# Substitutions in a nanobody against an actinomycete antibiotic biosynthesis monooxygenase

The nanobody covered a helical surface and a neighbouring strand on its target, an antibiotic biosynthesis monooxygenase from Actinomycetes. This surface combined hydrophobic side chains, charged and polar groups, and a stretch of exposed backbone. Every structure and every effect on binding described here was predicted by computation, and none was measured.

Target sequence: MNESSAYVQVATIVAKTGDEDAVGRLLSECVAPSRAEAGVLRYDLARSARDPRRFVVYEVYRDRAARDAHRDSEHVQRLIVGDVLKRAETVEIAPFVPVSELV

Starting nanobody: QVQLVESGGRLVQTGGSLRLSCAASGDVLSNQVTGWFRQAPGKEREFVAAIMWGHGMKYYADSVAGRFTISRDNAKNTVALQMNSLKPEDTAIYYCAAFISGSDGSIRLYWGQGTQVTVSS

Predicted starting complex, target first:
């Protein structure tokens, strides 16, 4: 663990049937600007190998304040709040604590 | 069980005003992203307005900017949408959406059941 205050969360998004590709593109577009935020240590997107509607984002922030700043960012406002959410069947964000060292 | 409930939708004339309200069963809206979406007959659901986490930044779809105002009332744990200068194109079912914490510590997206707004010519 590089910092004892690191904030880890996993977002799981299940797209509505027919919106899978749009959600995938919007989530992909959000990756680079999120990684450019100073307080974002990791921001990794994956799609389920068995359910093409299901996506996960593994997110590691320097601290809770960095996570909160990410949620207020222009790219989250535009891509997630303004578009992904209306195409999602479900969205869940679950907090985690690091167990192994962050790489 | 947490529920989002919209209220305030009704029939109004072109040029009129309405105020919609979104309430949650519990004190959860004050620190969450909360937004309004709408769906007109035969159209896809579209974003209308949101009030963001933290600093309470607000943003709006271009189609409603300058006419609609989103606000948060932390004392009442509600989020409102003031709709002015209404047009027939604003006719839709309006939905509140918010991220709400469950007992397991996870935050999930919830939608209300919707409130009908009809703007007559």
């Amino acid at each position: 663990m590089n910092e004892s205050s690191a904030y880890v969360q996993v977002a799981t998004i299940v797209a509505k049937t027919g919106d899978e590709d749009a959600v995938g593109r919007l989530l992909s577009e959000c990756v680079a600007p999120s990684r450019a935020e100073a307080g974002v240590l990791r921001y990794d997107l994956a799609r389920s190998a068995r359910d093409p509607r299901r996506f996960v984002v593994y997110e590691v922030y320097r601290d809770r304040a960095a996570r909160d700043a990410h949620r207020d960012s222009e790219h989250v406002q535009r891509l997630i709040v303004g578009d992904v959410l209306k195409r999602a069947e479900t969205v869940e964000i679950a907090p985690f604590v690091p167990v192994s060292e962050l790489v | 069980q947490v529920q989002l409930v919209e209220s305030g939708g009704r029939l109004v004339q072109t040029g009129g005003s309405l105020r919609l309200s979104c309430a949650a069963s519990g004190d959860v809206l004050s620190n969450q992203v909360t937004g309004w979406f709408r769906q007109a007959p035969g159209k896809e659901r579209e974003f209308v307005a949101a009030i963001m986490w933290g600093h309470g930044m607000k943003y709006y779809a271009d189609s409603v900017a300058g006419r609609f105002t989103i606000s948060r009332d932390n004392a009442k744990n509600t989020v409102a949408l003031q709709m002015n200068s209404l047009k027939p194109e604003d006719t839709a079912i309006y939905y509140c959406a918010a991220f709400i914490s469950g007992s397991d510590g996870s935050i999930r997206l919830y939608w209300g059941q919707g409130t009908q707004v009809t703007v007559s010519s």

Residues were numbered sequentially along each chain, without an antibody numbering scheme. In the starting design, Ile107 and Leu109 of CDR3 formed backbone hydrogen bonds with target Ile93 and Val91, while Arg108 paired with target Glu92. Val33 of CDR1 rested on target Val81, and Met52 and Tyr59 of CDR2 on target Gln77. Aromatic framework residues covered target Val81, Gly82 and Lys86. Each trial was built on and compared with the best design at that point, called the parent.

## Trial 1: glutamate in place of Gln32

Glutamate in place of Gln32, in CDR1, was predicted to be beneficial. The glutamine had only grazed target Arg71, whereas the glutamate formed salt bridges with target Arg67 and Arg71. The two side chains are similar in size, so the gain probably came from the negative charge. This design became the parent.

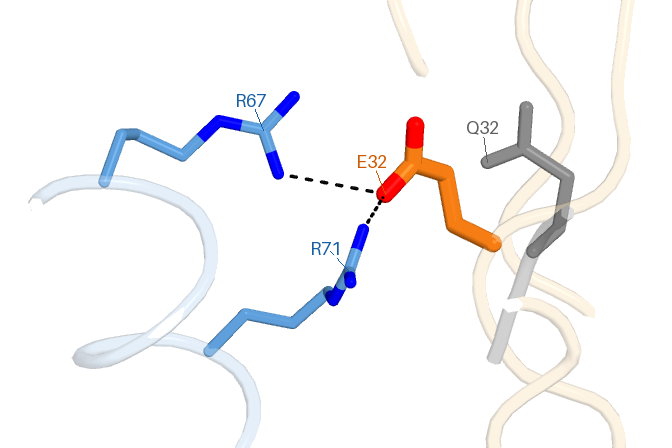
Glutamate in place of Gln32 beside target Arg67 and Arg71, with the old side chain gray, the new one orange and target residues blue. The close-ups each come from a single predicted structure, whose polar contacts are dashed; a bond that most other predictions lack is treated as absent in the text.

## Trial 2: alanine in place of Ser106

In CDR3, alanine in place of Ser106 was predicted to be neutral, and the parent was kept. The serine had lightly touched the target strand from Glu92 to Pro95, and the alanine packed against target Glu92. The serine hydroxyl therefore appeared dispensable.

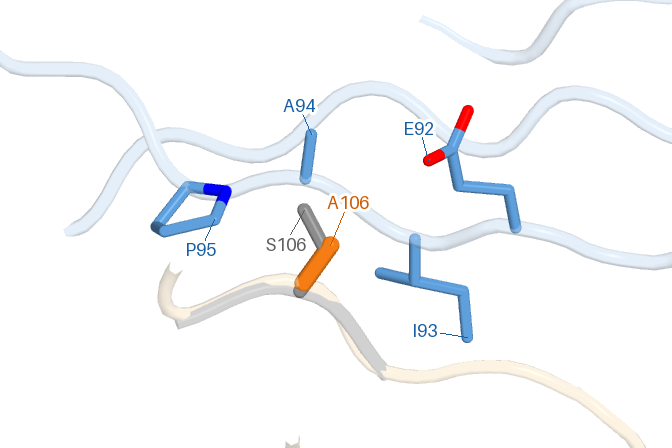
Alanine in place of Ser106, with target Glu92, Ile93, Ala94 and Pro95.

## Trial 3: glutamate in place of Gly105 and isoleucine in place of Leu109

With glutamate in place of Gly105 and isoleucine in place of Leu109, both in CDR3, the nanobody was predicted to bind more weakly. Position 105 stayed in marginal contact with target Ile93 and Pro95. The isoleucine preserved the packing against target Leu85 and Val91 and the backbone bond to Val91, and binder Trp111 gained contact with Leu85. These contacts did not explain the loss, and neither substitution was kept.

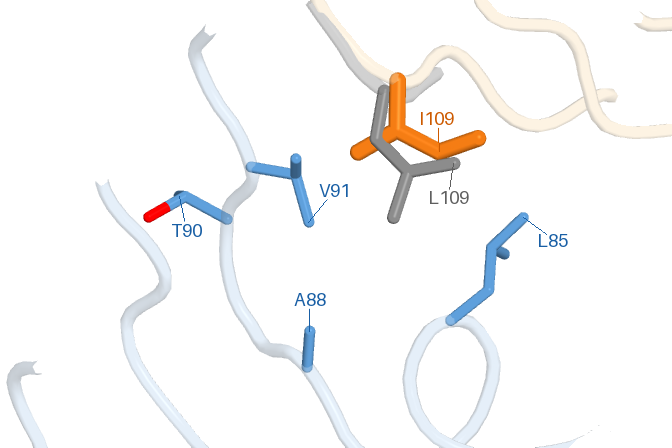
Isoleucine in place of Leu109, with target Leu85, Ala88, Thr90 and Val91.

## Trial 4: threonine in place of Lys58 and valine in place of Ser106

Threonine in place of Lys58 in CDR2, together with valine in place of Ser106 in CDR3, was predicted to be beneficial. Neither residue at position 58 made lasting contact with the target, and the valine, much like the serine, only brushed target Glu92, Ile93 and Ala94. The contacts offered no clear cause, and the gain could not be assigned to either substitution. Both were carried forward.

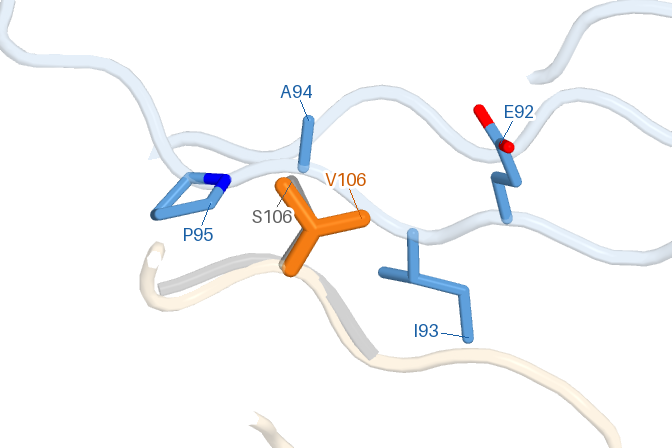
Valine in place of Ser106, with target Glu92, Ile93, Ala94 and Pro95.

## Trial 5: proline in place of Val106

Proline in place of Val106 was predicted to be deleterious. It packed against target Glu92 and Ala94 more closely than the valine had, so lost contact was not the evident cause. Its ring may have constrained the backbone just before binder Ile107, which bonded to the target strand. Valine was retained.

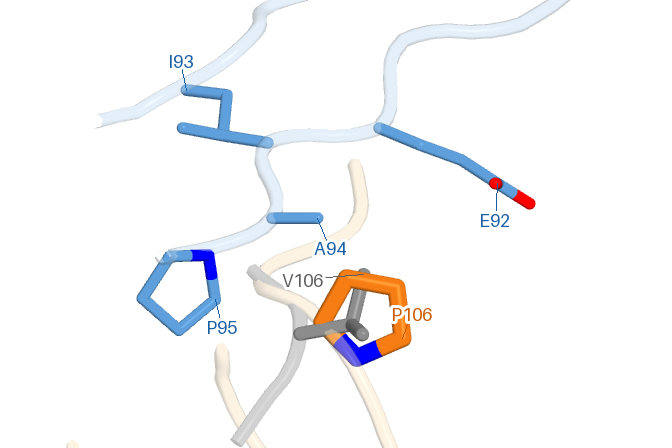
Proline in place of Val106, with target Glu92, Ile93, Ala94 and Pro95.

## Trial 6: glutamate in place of Gly54

Glutamate in place of Gly54, in CDR2, left predicted binding essentially unchanged. A faint contact with target Arg71 became a salt bridge, but the new carboxylate also lay near target Asp68. Attraction and repulsion may have cancelled, and the parent kept its glycine.

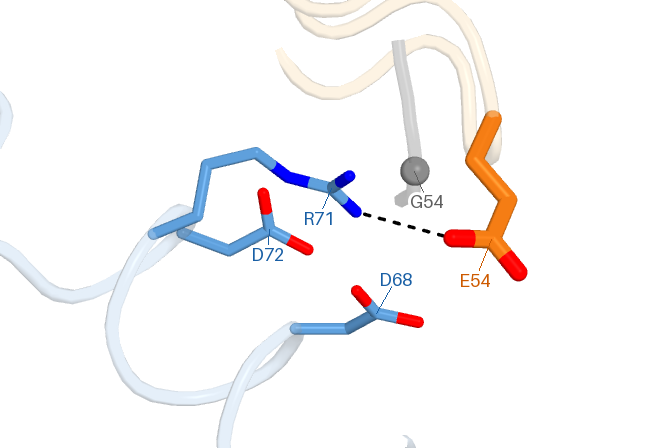
Glutamate in place of Gly54, with target Asp68, Arg71 and Asp72.

## Trial 7: tyrosine in place of Met52

The design with tyrosine in place of Met52, in CDR2, was predicted to bind more tightly. The methionine had packed against target Asp72 and Gln77. The tyrosine kept both contacts, reached target Arg71 and formed a hydrogen bond with Gln77. A broad ring with a polar tip probably suited this polar helical patch, and the design became the parent.

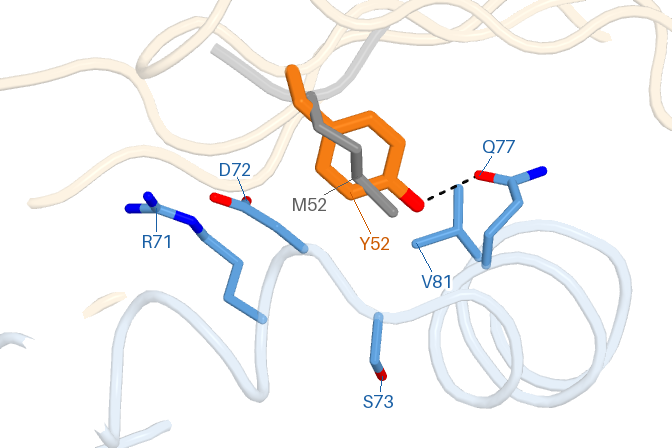
Tyrosine in place of Met52, with target Arg71, Asp72, Ser73, Gln77 and Val81.

## Trial 8: arginine in place of Tyr52

Arginine in place of Tyr52 was predicted to weaken binding. It formed a salt bridge with target Asp72 and a hydrogen bond to the backbone of target Arg71, but gave up target Gln77 and brought a positive charge close to that of Arg71. Binder Glu32 also lost its bridge to target Arg67, and binder Val33 its packing. These costs apparently outweighed the new bonds, so tyrosine stayed.

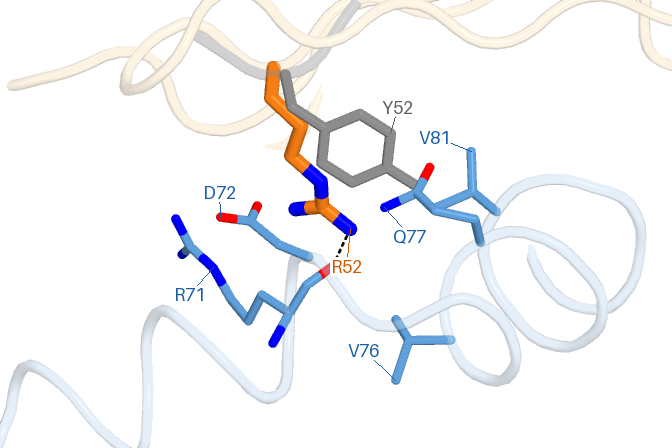
Arginine in place of Tyr52, with target Arg71, Asp72, Val76, Gln77 and Val81.

## Trial 9: aspartate in place of Val33

In CDR1, aspartate in place of Val33 was predicted to be strongly deleterious. The valine had packed against target Arg71 and Val81. The aspartate formed a salt bridge with Arg71 but lost Val81, and neighbouring binder Glu32 lost both its salt bridges. The adjacent acids may have competed for one basic patch while sacrificing a hydrophobic contact. Gains elsewhere did not compensate, and the substitution was dropped.

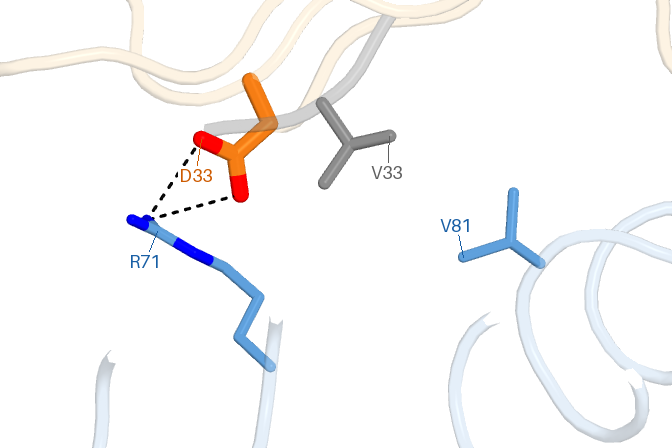
Aspartate in place of Val33, with target Arg71 and Val81.

## Trial 10: phenylalanine in place of both Val33 and Leu109

With phenylalanine in place of both Val33 and Leu109, the nanobody was predicted to bind more weakly. Phe33 kept contact with target Val81 but not Arg71, while Phe109 reproduced the contacts of the leucine. Binder Phe37, Tyr52 and Val106 lost packing against target Lys86, Asp72 and Ala94, respectively. One or both larger rings may have shifted the fit, and neither was kept.

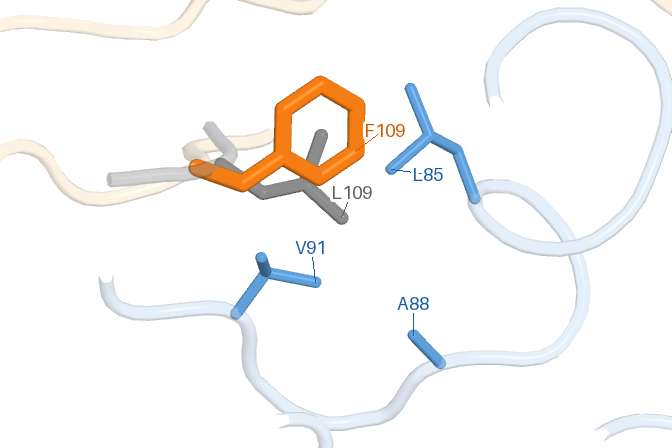
Phenylalanine in place of Leu109, with target Leu85, Ala88 and Val91.

## Trial 11: arginine in place of Ile107

A deleterious effect was predicted for arginine in place of Ile107, in CDR3. The arginine retained the backbone bond and packing with target Ile93 and added hydrogen bonds to target Tyr7 and Gln9. However, it lay close to target Arg67, and binder Val33 lost its packing against target Arg71 and Val81. Charge repulsion may have offset the polar contacts gained here and elsewhere. The parent was unchanged.

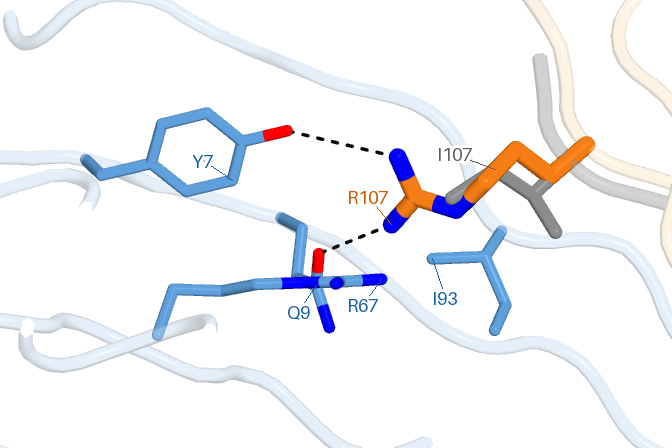
Arginine in place of Ile107, with target Tyr7, Gln9, Arg67 and Ile93.

## Trial 12: valine in place of Phe99

Valine in place of Phe99, in CDR3, was predicted to be neutral. The ring had rested on target Leu85 and Val91, whereas the valine scarcely reached Leu85. That packing seemed to contribute little on balance, although the parent retained phenylalanine.

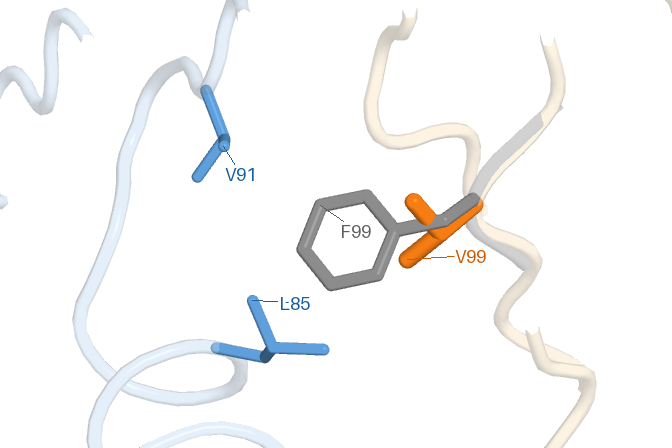
Valine in place of Phe99, with target Leu85 and Val91.

## Trial 13: isoleucine in place of Arg108

Weaker binding was predicted for isoleucine in place of Arg108, in CDR3. The arginine had packed against target Glu92 and formed a salt bridge with it, while the isoleucine only skimmed target Val91 and Glu92. Binder Tyr52 also lost its hydrogen bond to target Gln77, and binder Ile107 its packing against target Ile93. Removal of the charge pair was the likeliest cause, and arginine was kept.

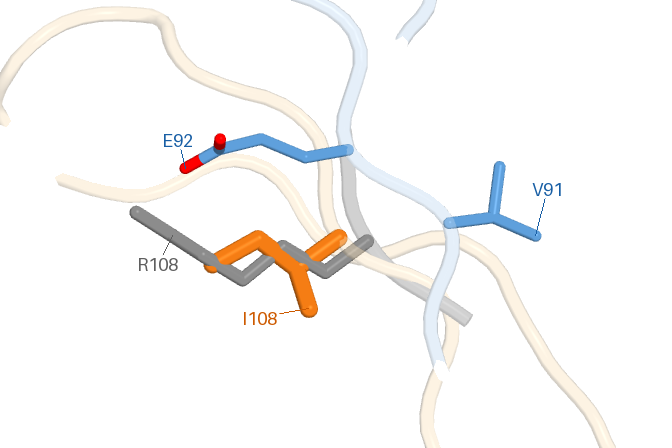
Isoleucine in place of Arg108, with target Val91 and Glu92.

## Trial 14: aspartate in place of Ile107

Aspartate in place of Ile107 was predicted to be deleterious and was not adopted. The backbone bond to target Ile93 survived, but the packing against it did not, and binder Glu32, Val33 and Tyr52 each lost some packing. Because arginine had also fared poorly, this position appeared to prefer a hydrophobic side chain to either charge.

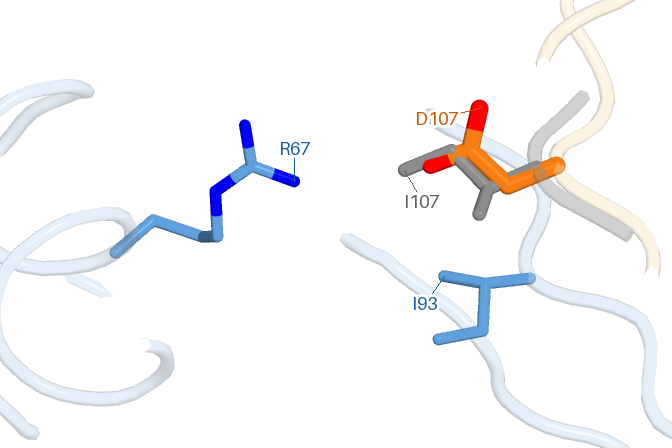
Aspartate in place of Ile107, with target Arg67 and Ile93.

## Trial 15: threonine in place of His55

Threonine in place of His55, in CDR2, made no appreciable difference to predicted binding. Both side chains only grazed target Asp72, consistent with a tolerant position at the rim of the interface. Histidine remained.

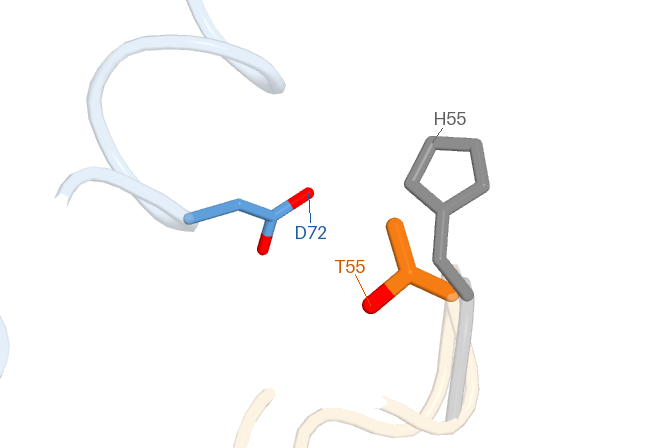
Threonine in place of His55, with target Asp72.

## Trial 16: proline in place of Ala50 and tryptophan in place of Tyr59

The design with proline in place of Ala50 and tryptophan in place of Tyr59, both in CDR2, was predicted to bind far more weakly. Position 50 still lightly touched target Gln77 and Val81, and position 59 still packed against Gln77. Scattered gains and losses of packing elsewhere did not explain so large an effect. Proline may have strained the binder backbone, or tryptophan crowded its neighbours, but neither was tested alone. Both were discarded.

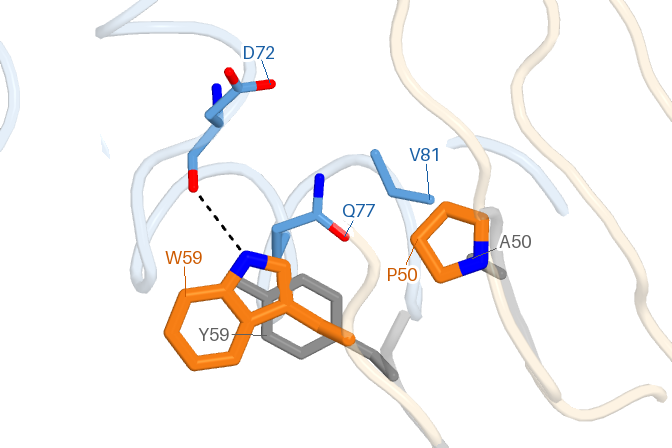
Tryptophan in place of Tyr59 and proline in place of Ala50, with target Asp72, Gln77 and Val81.

## Trial 17: isoleucine in place of Phe99

Isoleucine in place of Phe99 was predicted to be neutral, so the parent stood. It packed against target Leu85 but not Val91, and binder Val106 lost its packing against target Ala94. As with valine, the result suggested that an aromatic ring was not essential here.

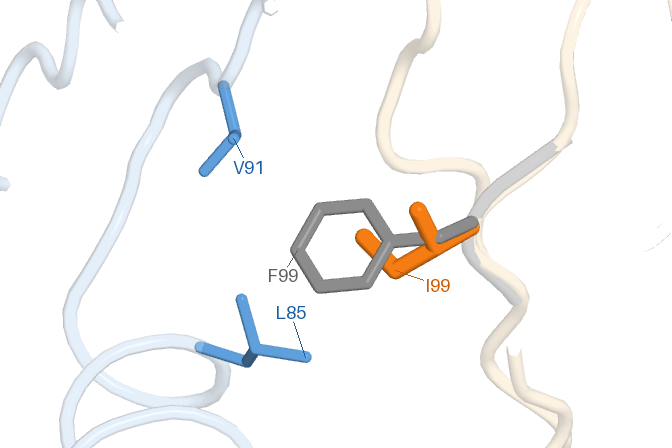
Isoleucine in place of Phe99, with target Leu85 and Val91.

## Trial 18: alanine in place of Gly54

With alanine in place of Gly54, predicted binding stayed about the same. Like the glycine, the alanine made only glancing contact with target Arg71. The added methyl group appeared to be tolerated without benefit and was not carried forward.

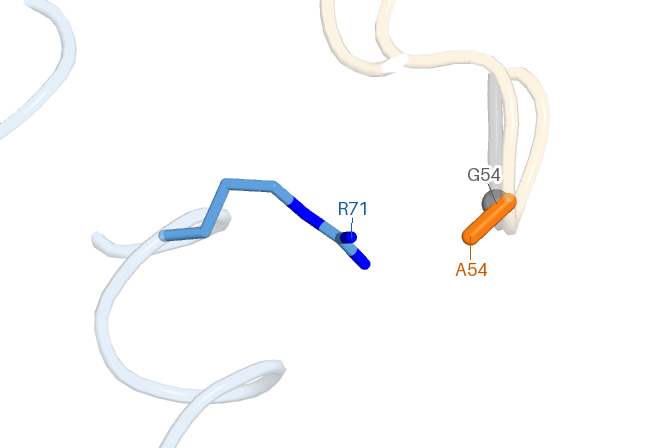
Alanine in place of Gly54, with target Arg71.

## The final design

The best design overall was that of trial 7, which carried glutamate in place of Gln32, tyrosine in place of Met52, threonine in place of Lys58 and valine in place of Ser106. It was predicted to bind far more tightly than the starting nanobody, and its interface was modelled with confidence.

Final nanobody: QVQLVESGGRLVQTGGSLRLSCAASGDVLSNEVTGWFRQAPGKEREFVAAIYWGHGMTYYADSVAGRFTISRDNAKNTVALQMNSLKPEDTAIYYCAAFISGSDGVIRLYWGQGTQVTVSS

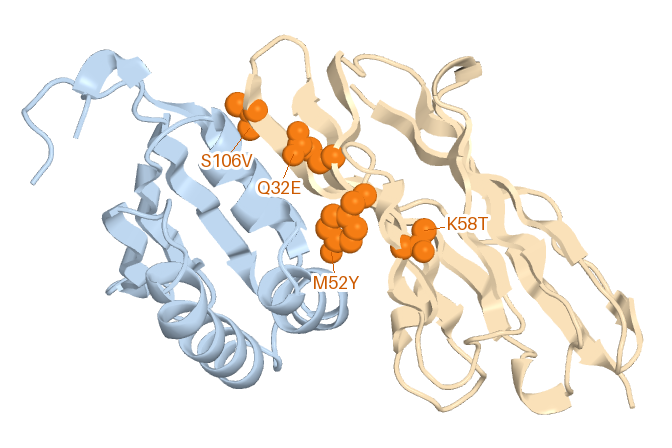
The whole final complex, with the target pale blue, the binder pale orange and the side chains that differ from the start as orange spheres.

## What this target wants from a binder

On the helical surface, the predictions favored an acid at binder position 32 to pair with target Arg67 and Arg71, a small hydrophobic residue at 33 against target Arg71 and Val81, and tyrosine at 52 to span target Arg71, Asp72 and Gln77. Framework Phe37, Phe47 and Trp111 covered target Gly82, Leu85 and Lys86, but were never varied.

Along the target strand, the predictions favored backbone pairing through binder positions 107 and 109, with isoleucine at 107 against target Ile93 and arginine at 108 opposite target Glu92. Leucine remained at 109, against target Leu85 and Val91, although its alternatives were tried only alongside other substitutions. Binder positions 54 and 55 were tolerant, and 99 accepted smaller hydrophobic residues.

The predictions disfavored aspartate at binder position 33 or 107, arginine at 52 or 107 near the target's own arginines, loss of the arginine at 108, and proline at 106. Proline at 50 with tryptophan at 59, and phenylalanine at both 33 and 109, were disfavored as pairs. A new salt bridge was predicted to help only where it avoided nearby like charges and left the neighbouring contacts intact.